The target is peptide methionine sulfoxide reductase MsrA.

Target sequence: MKQATFAAGCFWGVEHAFRQVNGVTDVAVGYTGGTTPDPNYKDVCSSDTGHAEAALVSFDPDVISYEELLDVFWSVHDPSQLNRQGPDVGSQYRSAVFVHDEEQEKAALASKQRLEDKGLKIVTEITKADTFGRAEEYHQRYIEKNRR

Starting binder sequence: QEDPFDWFIKLAESKGLTKEEYRFVYYYYGPEVAKRRGKKGFPFSLNPSKEEYEEQKEMFREMIEEYLEDKQ

Here is the predicted structure of the unmutated complex.
């Protein structure tokens, strides 16, 4: 079992997308990439914490590769939008990959380069993963809870 | 020029949707409508061509309508 961390706008949609993927065994939504300790939704949305909304994805590498997860990541947002995603404006909605090791870093950089080779303008931040602050329970599985 | 997402927000608000509702519409119904229309990849651009923008507006209307139908 391995983990991957992705930010691609509001974590509601990111979680929903990854939970539908065969080989993904769990998803948690939260905050990471900022400087303030113990982030929460109110502070992330109302002040300059530096945190992004992100999904922490647990996956079985015998079923799905990290490279395949990256393909999902690129498919669920427009990675050319700087410090926003769609109707959500703010650095917490930025496109980012938080890599857990050197192998993930190499894969993420190569994946980004392949898109850039096709002429796409990619603003996605690729940086080392740090502490992941799990978001409030209200936000976990939000799409599933509100779709009827 | 025009922010297409502001257009989406104004349309959603004109139908009585709250901020939480139109964000749910965007993140859940958006991909569903796009897939049904045969779109590959993420179809909602901040800087669409004129033709792309007209299609995005059609998709935004469809997303909101589908949500409203499902809600009742």
């Amino acid at each position: 079992m391995k983990q991957a961390t992705f930010a691609a706008g509001c974590f509601w949609g990111v979680e929903h997308a990854f939970r539908q993927v065969n080989g993904v065994t769990d998803v948690a939504v939260g905050y990471t990439g900022g400087t303030t300790p113990d982030p929460n939704y109110k502070d992330v949305c109302s002040s300059d914490t530096g945190h992004a909304e992100a999904a922490l994805v647990s996956f079985d590498p015998d079923v799905i590769s990290y490279e395949e997860l990256l393909d999902v990541f690129w498919s669920v947002h427009d990675p050319s939008q700087l410090n926003r995603q769609g109707p959500d404006v703010g650095s917490q909605y930025r496109s980012a990959v938080f890599v857990h090791d050197e192998e993930q870093e190499k894969a993420a950089l190569a994946s980004k380069q392949r898109l850039e080779d096709k002429g796409l303008k990619i603003v996605t931040e690729i940086t080392k993963a740090d502490t992941f602050g799990r978001a409030e329970e209200y936000h976990q599985r939000y799409i599933e809870k509100n779709r009827r | 020029q025009e922010d297409p997402f502001d257009w989406f927000i104004k349309l959603a608000e004109s139908k009585g949707l709250t901020k939480e509702e139109y964000r749910f519409v965007y993140y859940y119904y958006g991909p569903e409508v796009a897939k049904r229309r045969g779109k590959k990849g993420f179809p909602f651009s901040l800087n669409p061509s004129k033709e792309e923008y007209e299609e995005q507006k059609e998709m935004f209307r469809e997303m909101i309508e589908e949500y409203l139908e499902d809600k009742q």

All structures and outcomes here were computed, and none was measured.

## Variant 1: Gly41Asn and Phe42Ile

Gly41Asn and Phe42Ile, together in a binder loop, ranked higher than the starting design. Asn41 brushed the target's Val76 as well as Ser75, which glycine had grazed. Ile42 still lay against Val76 and His77 but no longer reached Asp78, and the binder's Phe44 lost a backbone hydrogen bond to Gln81. These contacts hardly explain the gain, but both edits were carried forward.

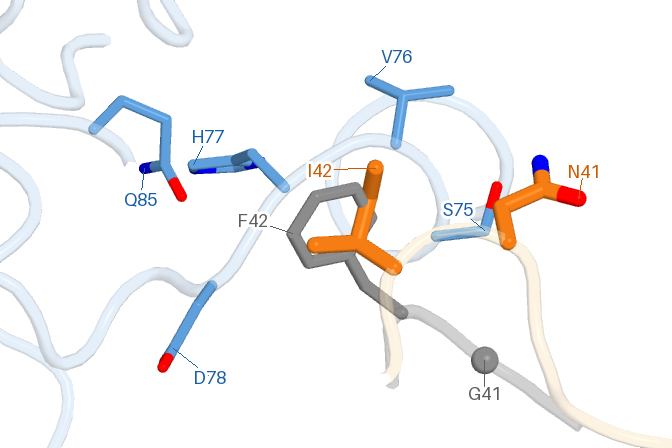
Phe42Ile and Gly41Asn near the target's Ser75, Val76, His77 and Asp78, with old side chains in gray, new ones in orange and target residues in blue. Each close-up shows one of several predicted models, with close polar atoms joined by dashes; some don't hold up in repeat predictions, and the text doesn't count them.

## Variant 2: Arg37Lys and Glu69Lys

Arg37Lys in helix 2 and Glu69Lys in helix 3 left the ranking about level with the best design so far. Neither position held a steady contact with the target before or after, which probably explains why even a charge reversal mattered little. Neither edit was kept.

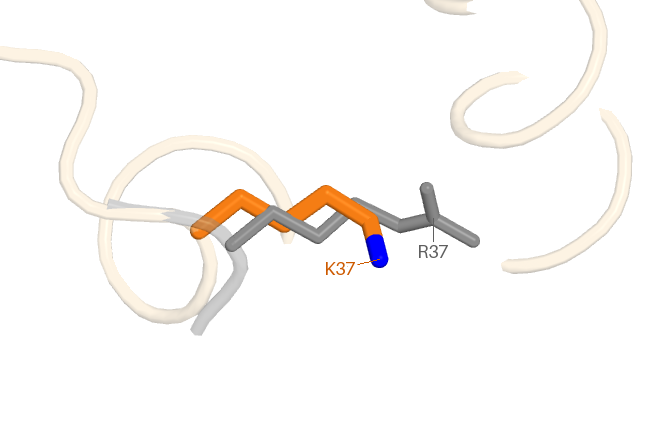
Arg37Lys, with no target residue close enough to be drawn.

## Variant 3: Phe5Leu and Tyr28Asp

With Phe5Leu and Tyr28Asp, the variant ranked far lower and was dropped. Phe5, in helix 1, had rested on the target's Gly86 and Pro87, and Tyr28, in helix 2, on His16, Ile143 and Arg147. The variant could not be placed reliably on the target, so its contacts are unknown. Losing two broad aromatic surfaces at once is a plausible cause.

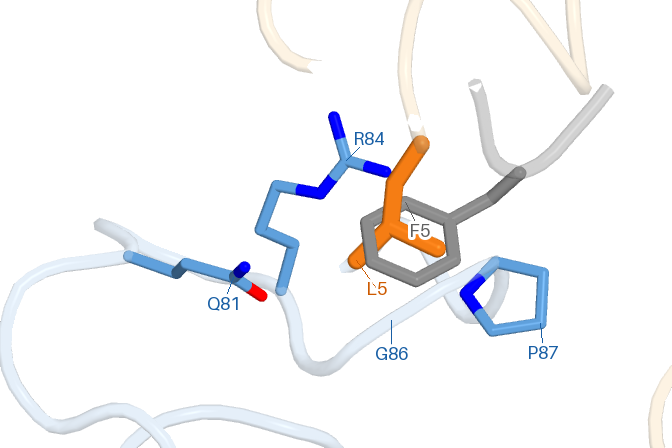
Phe5Leu beside the target's Gln81, Arg84, Gly86 and Pro87.

## Variant 4: Arg23Met and Asp70Asn

Arg23Met and Asp70Asn were expected to reduce affinity and were not kept. Arg23, in helix 2, had formed a salt bridge with the target's Asp88 and a hydrogen bond to its Tyr41. Methionine settled against Cys10, Trp12 and Asp88 but could replace neither polar bond. Nearby, the binder's Tyr26 lost contact with Gly86, and Tyr27 lost its hydrogen bond to Gln85 and its packing on Asp88. Position 70, in helix 3, grazed Arg148 either way, so the disturbance around position 23 seems the likelier cause.

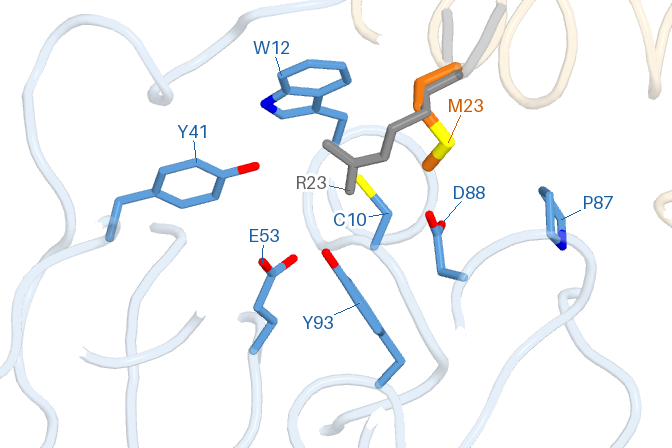
Arg23Met among the target's Cys10, Trp12, Tyr41 and Asp88.

## Variant 5: Glu13Lys and Leu17Ile

Glu13Lys in helix 1 and Leu17Ile in the following loop made no appreciable difference to predicted binding. Neither the old nor the new side chains engaged the target steadily. The binder's Arg23 picked up contact with Trp12, to no evident benefit, and the best design so far stayed as it was.

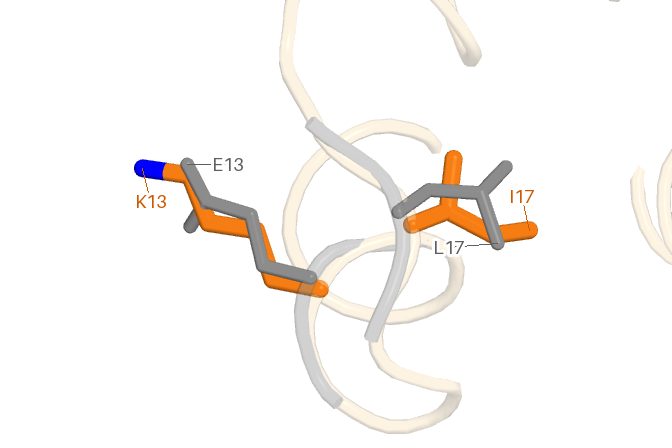
Glu13Lys and Leu17Ile, with no target residue near enough to be shown.

## Variant 6: Arg23Val and Tyr27Trp

Arg23Val and Tyr27Trp, a turn apart in helix 2, ranked about the same as the best design so far and were not adopted. Val23 gave up arginine's polar bonds and lay against the target's Cys10 and Trp12. Tyr27 had hydrogen-bonded to Asp88 and the Gln85 backbone while touching Cys10 and Gly13. Tryptophan lost those bonds but spread across Gly9, Cys10, Gly13 and Gln85, and the binder's Phe8 gained contact with Pro87. The added packing may have offset the polar losses.

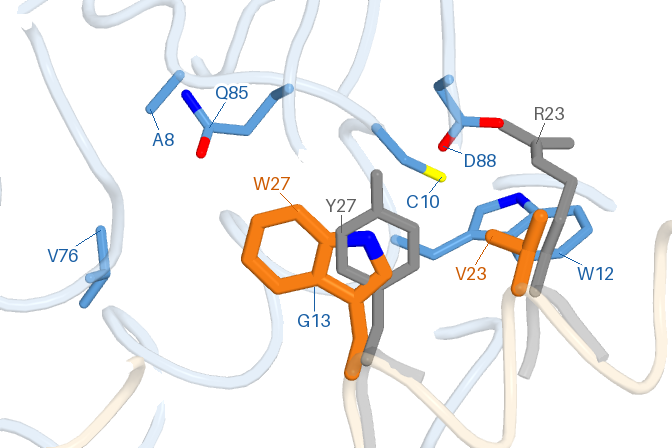
Tyr27Trp and Arg23Val near the target's Cys10, Trp12, Gly13, Gln85 and Asp88.

## Variant 7: Phe24Trp, Tyr27Phe and Leu46Glu

The modelled interaction became much weaker with Phe24Trp, Tyr27Phe and Leu46Glu, and all were discarded. Trp24, in helix 2, kept phenylalanine's partners on the target: Tyr142, Ile143, Asn146 and Arg147. Phe27, lacking the hydroxyl, lost the hydrogen bonds to Gln85 and Asp88. In the loop, Glu46 stayed against Gln81 and traded leucine's packing on Arg84 for a salt bridge. The binder's Glu20 and Tyr28 also lost packing on Tyr142 and His16, respectively. Removing the hydroxyl without adding ring surface may have been costly, but no edit was isolated.

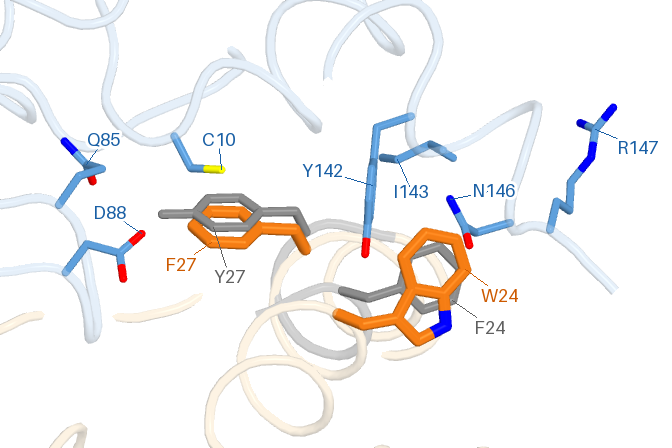
Phe24Trp and Tyr27Phe with the target's Gln85, Asp88, Tyr142, Ile143, Asn146 and Arg147.

## Variant 8: Phe24Tyr and Tyr28Ile

Phe24Tyr and Tyr28Ile were expected to hurt binding and were left behind. Tyr24 retained only the target's Asn146, losing Tyr142, Ile143 and Arg147. Ile28 held on to Ile143 but fell short of His16 and Arg147, and the binder's Glu20 lost its hydrogen bond to Tyr138. The original pair of rings apparently covered this largely helical surface more fully.

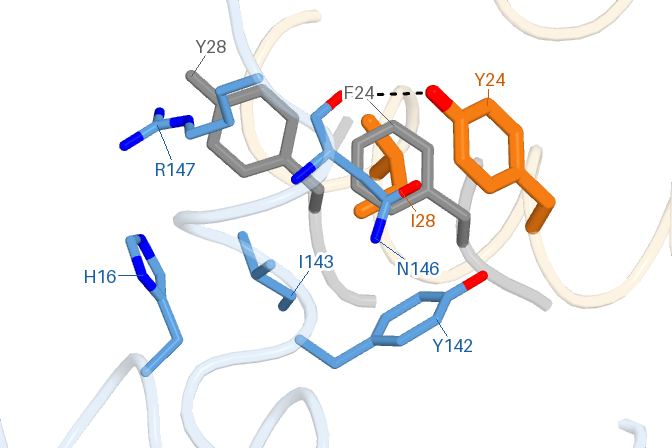
Phe24Tyr and Tyr28Ile facing the target's His16, Tyr142, Ile143, Asn146 and Arg147.

## Variant 9: Ile9Pro, Tyr28Lys and Asn41Glu

Ile9Pro, Tyr28Lys and Asn41Glu ranked far lower, and none was retained. Pro9 lost isoleucine's contact with the target's Pro87 and, lacking a backbone NH, may have distorted helix 1. Lys28 touched only Ile143, putting a positive charge where a ring had met Arg147. Glu41 skimmed Ser75 and Val76 as asparagine had. The binder's Phe24, Tyr26 and Tyr27 also lost packing, suggesting that helix 2 sat less snugly.

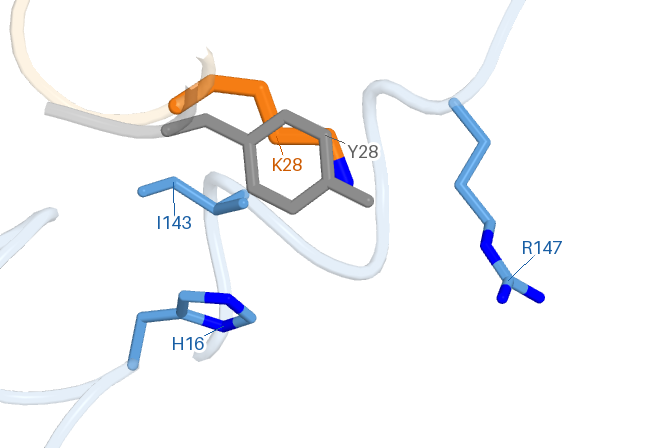
Tyr28Lys beside the target's His16, Ile143 and Arg147.

## Variant 10: Glu20Leu and Leu46Trp

Glu20Leu and Leu46Trp were expected to reduce affinity sharply and were dropped. Glu20, in helix 2, had lain against the target's Trp12 and Tyr142 and hydrogen-bonded to Tyr138 and Tyr142, bonds a leucine side chain cannot make. Tryptophan might also have crowded the site by Gln81 and Arg84 that Leu46 had occupied. No dependable binding arrangement emerged, so both explanations are conjecture.

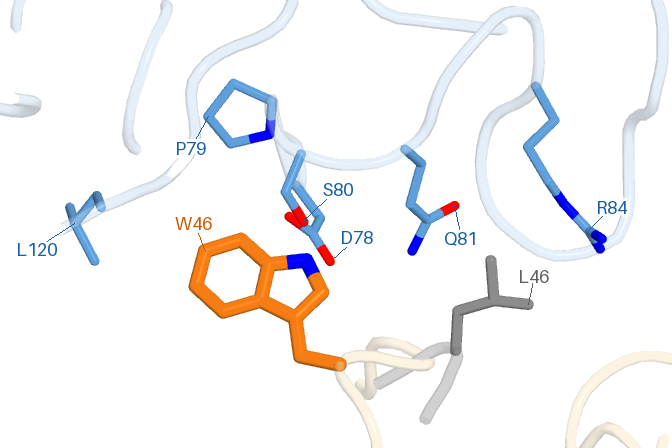
Leu46Trp, with the variant laid onto the earlier design's pose, near the target's Asp78, Pro79, Gln81 and Arg84.

## Variant 11: Phe5Tyr and Asn41Ala

Phe5Tyr and Asn41Ala weakened the modelled interaction and were not kept. Tyr5 preserved the contacts with the target's Gly86 and Pro87 and added a hydrogen bond to Gln81. Ala41 still grazed Ser75 but no longer Val76. Such small shifts do not readily account for the loss.

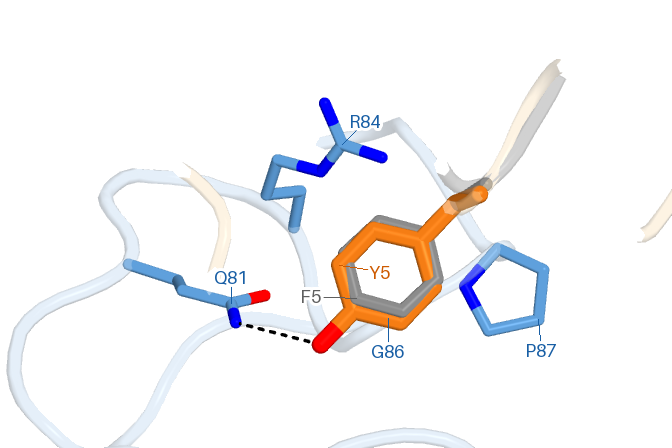
Phe5Tyr near the target's Gln81, Arg84, Gly86 and Pro87.

## Variant 12: Asp3Glu, Pro43Arg and Arg61Glu

Asp3Glu, Pro43Arg and Arg61Glu were expected to enhance affinity, and all were carried forward. Pro43 had made no steady contact from its loop. Arginine there lay along the target's His77 and Asp78 and hydrogen-bonded to the backbone of Trp74 and His77, a natural job for a long side chain rich in donors. The binder's Ile42 and Phe44 also gained backbone hydrogen bonds, to Ser75 and Gln81 respectively. Glu3, near the N terminus, kept aspartate's salt bridge with Arg84, and position 61, in helix 3, stayed out of contact. The new bonds point toward Arg43, although it was never tested alone.

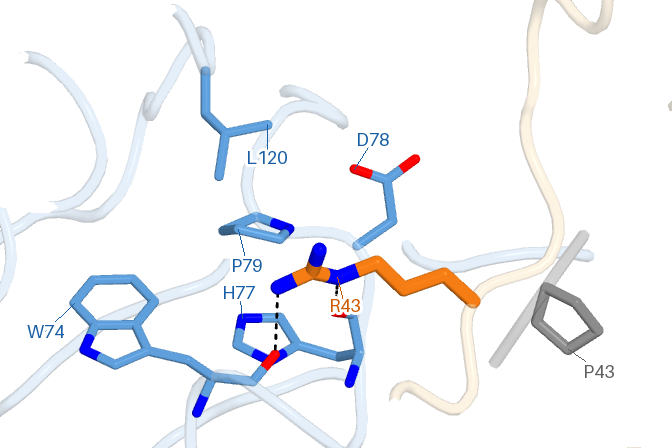
Pro43Arg alongside the target's Trp74, His77, Asp78 and Pro79.

## Variant 13: Glu20His and Tyr26Glu

Glu20His and Tyr26Glu, both in helix 2, ranked far below the best design so far and were rejected. His20 kept contact with the target's Trp12 and a hydrogen bond to Tyr142, but lost the bond to Tyr138. Tyr26 had covered Gly86 and Pro87, whereas glutamate found no steady partner and may have been repelled by nearby Asp88. The binder's Tyr27 also lost its hydrogen bonds. New packing by Phe5, Phe8 and Tyr27 evidently did not compensate.

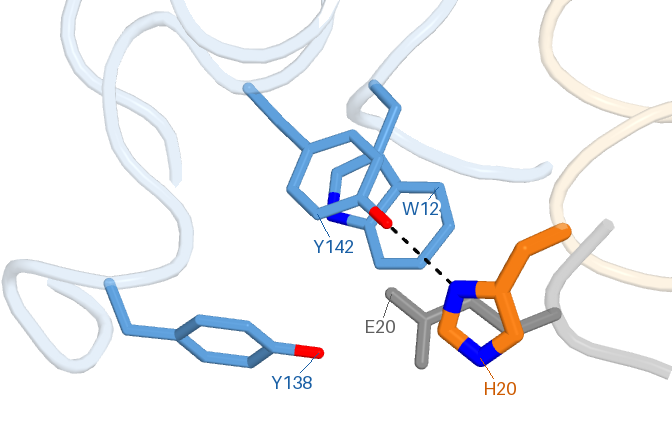
Glu20His near the target's Trp12, Tyr138 and Tyr142.

## Variant 14: Tyr26Arg and Tyr27Phe

Tyr26Arg and Tyr27Phe were expected to hurt binding and were set aside. Arg26 only skimmed the target's Gln85, Pro87 and Asp88, suggesting that this site wants a ring more than either charge. Phe27 lay against Cys10, Trp12, Gly13 and Ile143, again without tyrosine's hydrogen bonds. The binder's Glu20 also came away from Tyr142, and added packing by Phe5, Phe8 and Arg23 did not make up the difference.

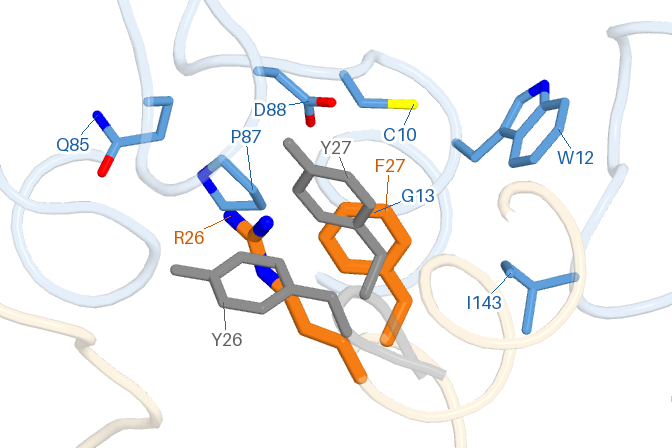
Tyr27Phe and Tyr26Arg near the target's Cys10, Trp12, Gly13, Gln85, Pro87 and Asp88.

## Variant 15: Arg23Ser and Phe24Val

With Arg23Ser and Phe24Val the modelled interaction got weaker, so neither was kept. Ser23 touched the target's Trp12 but lost the salt bridge to Asp88, which the binder's Lys19 took up. Val24 only grazed Tyr142 and Ile143 and no longer reached Asn146 or Arg147. Both side chains had shrunk, probably leaving this part of the interface underfilled.

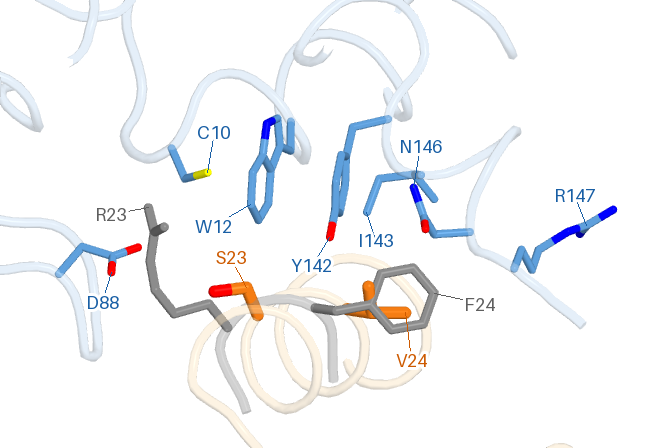
Phe24Val and Arg23Ser with the target's Trp12, Asp88, Tyr142, Ile143, Asn146 and Arg147.

## Variant 16: Asn41Gly and Lys71Arg

Asn41Gly and Lys71Arg ranked far lower and were discarded. Asn41 had brushed the target's Trp74 and Ser75, and glycine brushed only Ser75. Arg71, in helix 3, made a glancing new contact with Arg148. The binder's Arg43 lost its packing on His77 and Asp78, and Phe24 lost Asn146, though Tyr26, Ile42 and Phe44 gained contacts. Glycine may have loosened the loop, but the contacts only partly explain so large a drop.

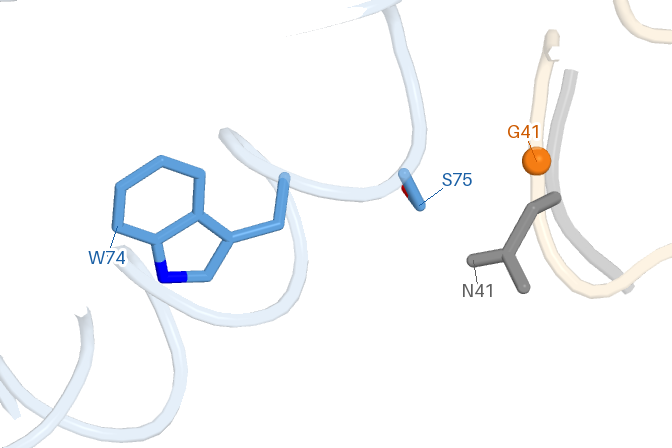
Asn41Gly next to the target's Trp74 and Ser75.

## Variant 17: Asp6Glu and Ile42Phe

Asp6Glu and Ile42Phe were expected to help binding, and both were kept. Position 6, in helix 1, had no steady target contact either way. Phe42 preserved the packing on the target's Val76 and the backbone-to-backbone hydrogen bond with Ser75, and added another with His77. The binder's Arg43 also reached Pro79. Phenylalanine may seat the loop better once Asn41 and Arg43 flank it, so the earlier gain with Phe42Ile need not have come from isoleucine.

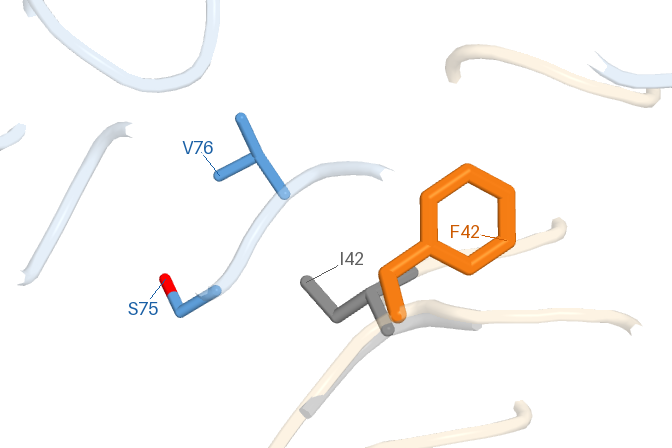
Ile42Phe beside the target's Ser75 and Val76.

## The final design and what the target wants

Variant 17 was the best overall, ranking far higher than the start, with a confidently predicted interface. It carried Asp3Glu, Asp6Glu, Gly41Asn, Pro43Arg and Arg61Glu, with position 42 back at phenylalanine.

Final binder sequence: QEEPFEWFIKLAESKGLTKEEYRFVYYYYGPEVAKRRGKKNFRFSLNPSKEEYEEQKEMFEEMIEEYLEDKQ

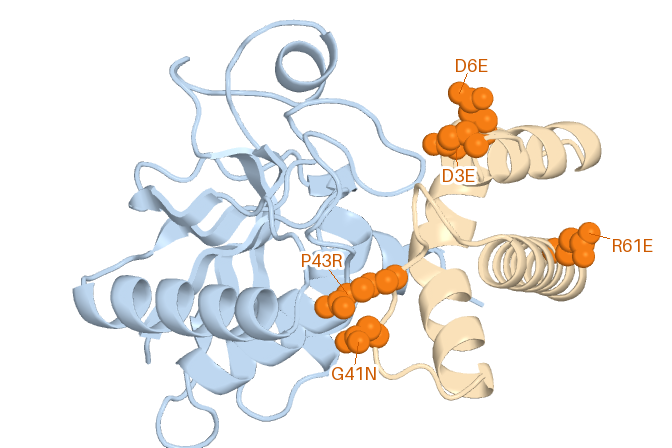
The final complex, with the target in pale blue, the binder in pale orange and side chains that differ from the start as orange spheres.

Edits always came in groups, so single-position preferences remain inferences. On the binder's helix 2, the predictions favored Glu20 to hydrogen-bond with the target's Tyr138 and Tyr142, and the rings of Phe24 and Tyr28 to cover the surface around Ile143 and Arg147. They favored Tyr26, alongside Phe5 and Ile9 from helix 1, over the target's Gly86–Pro87 stretch. Arg23 and Tyr27 supplied polar partners for Asp88, although valine with tryptophan ranked about as well.

Every gain included an edit at binder positions 41 to 43, where the predictions favored asparagine, phenylalanine and arginine, pairing with the target's backbone from Trp74 to His77. Leu46 and an acidic residue at position 3 completed the interface around the target's Gln81 and Arg84.

The predictions argued against small or charged replacements for the rings at binder positions 24, 26 and 28, phenylalanine at 27, proline in helix 1, and replacing Glu20, Asn41 or Leu46 with the residues tried. Edits confined to positions away from the interface changed little.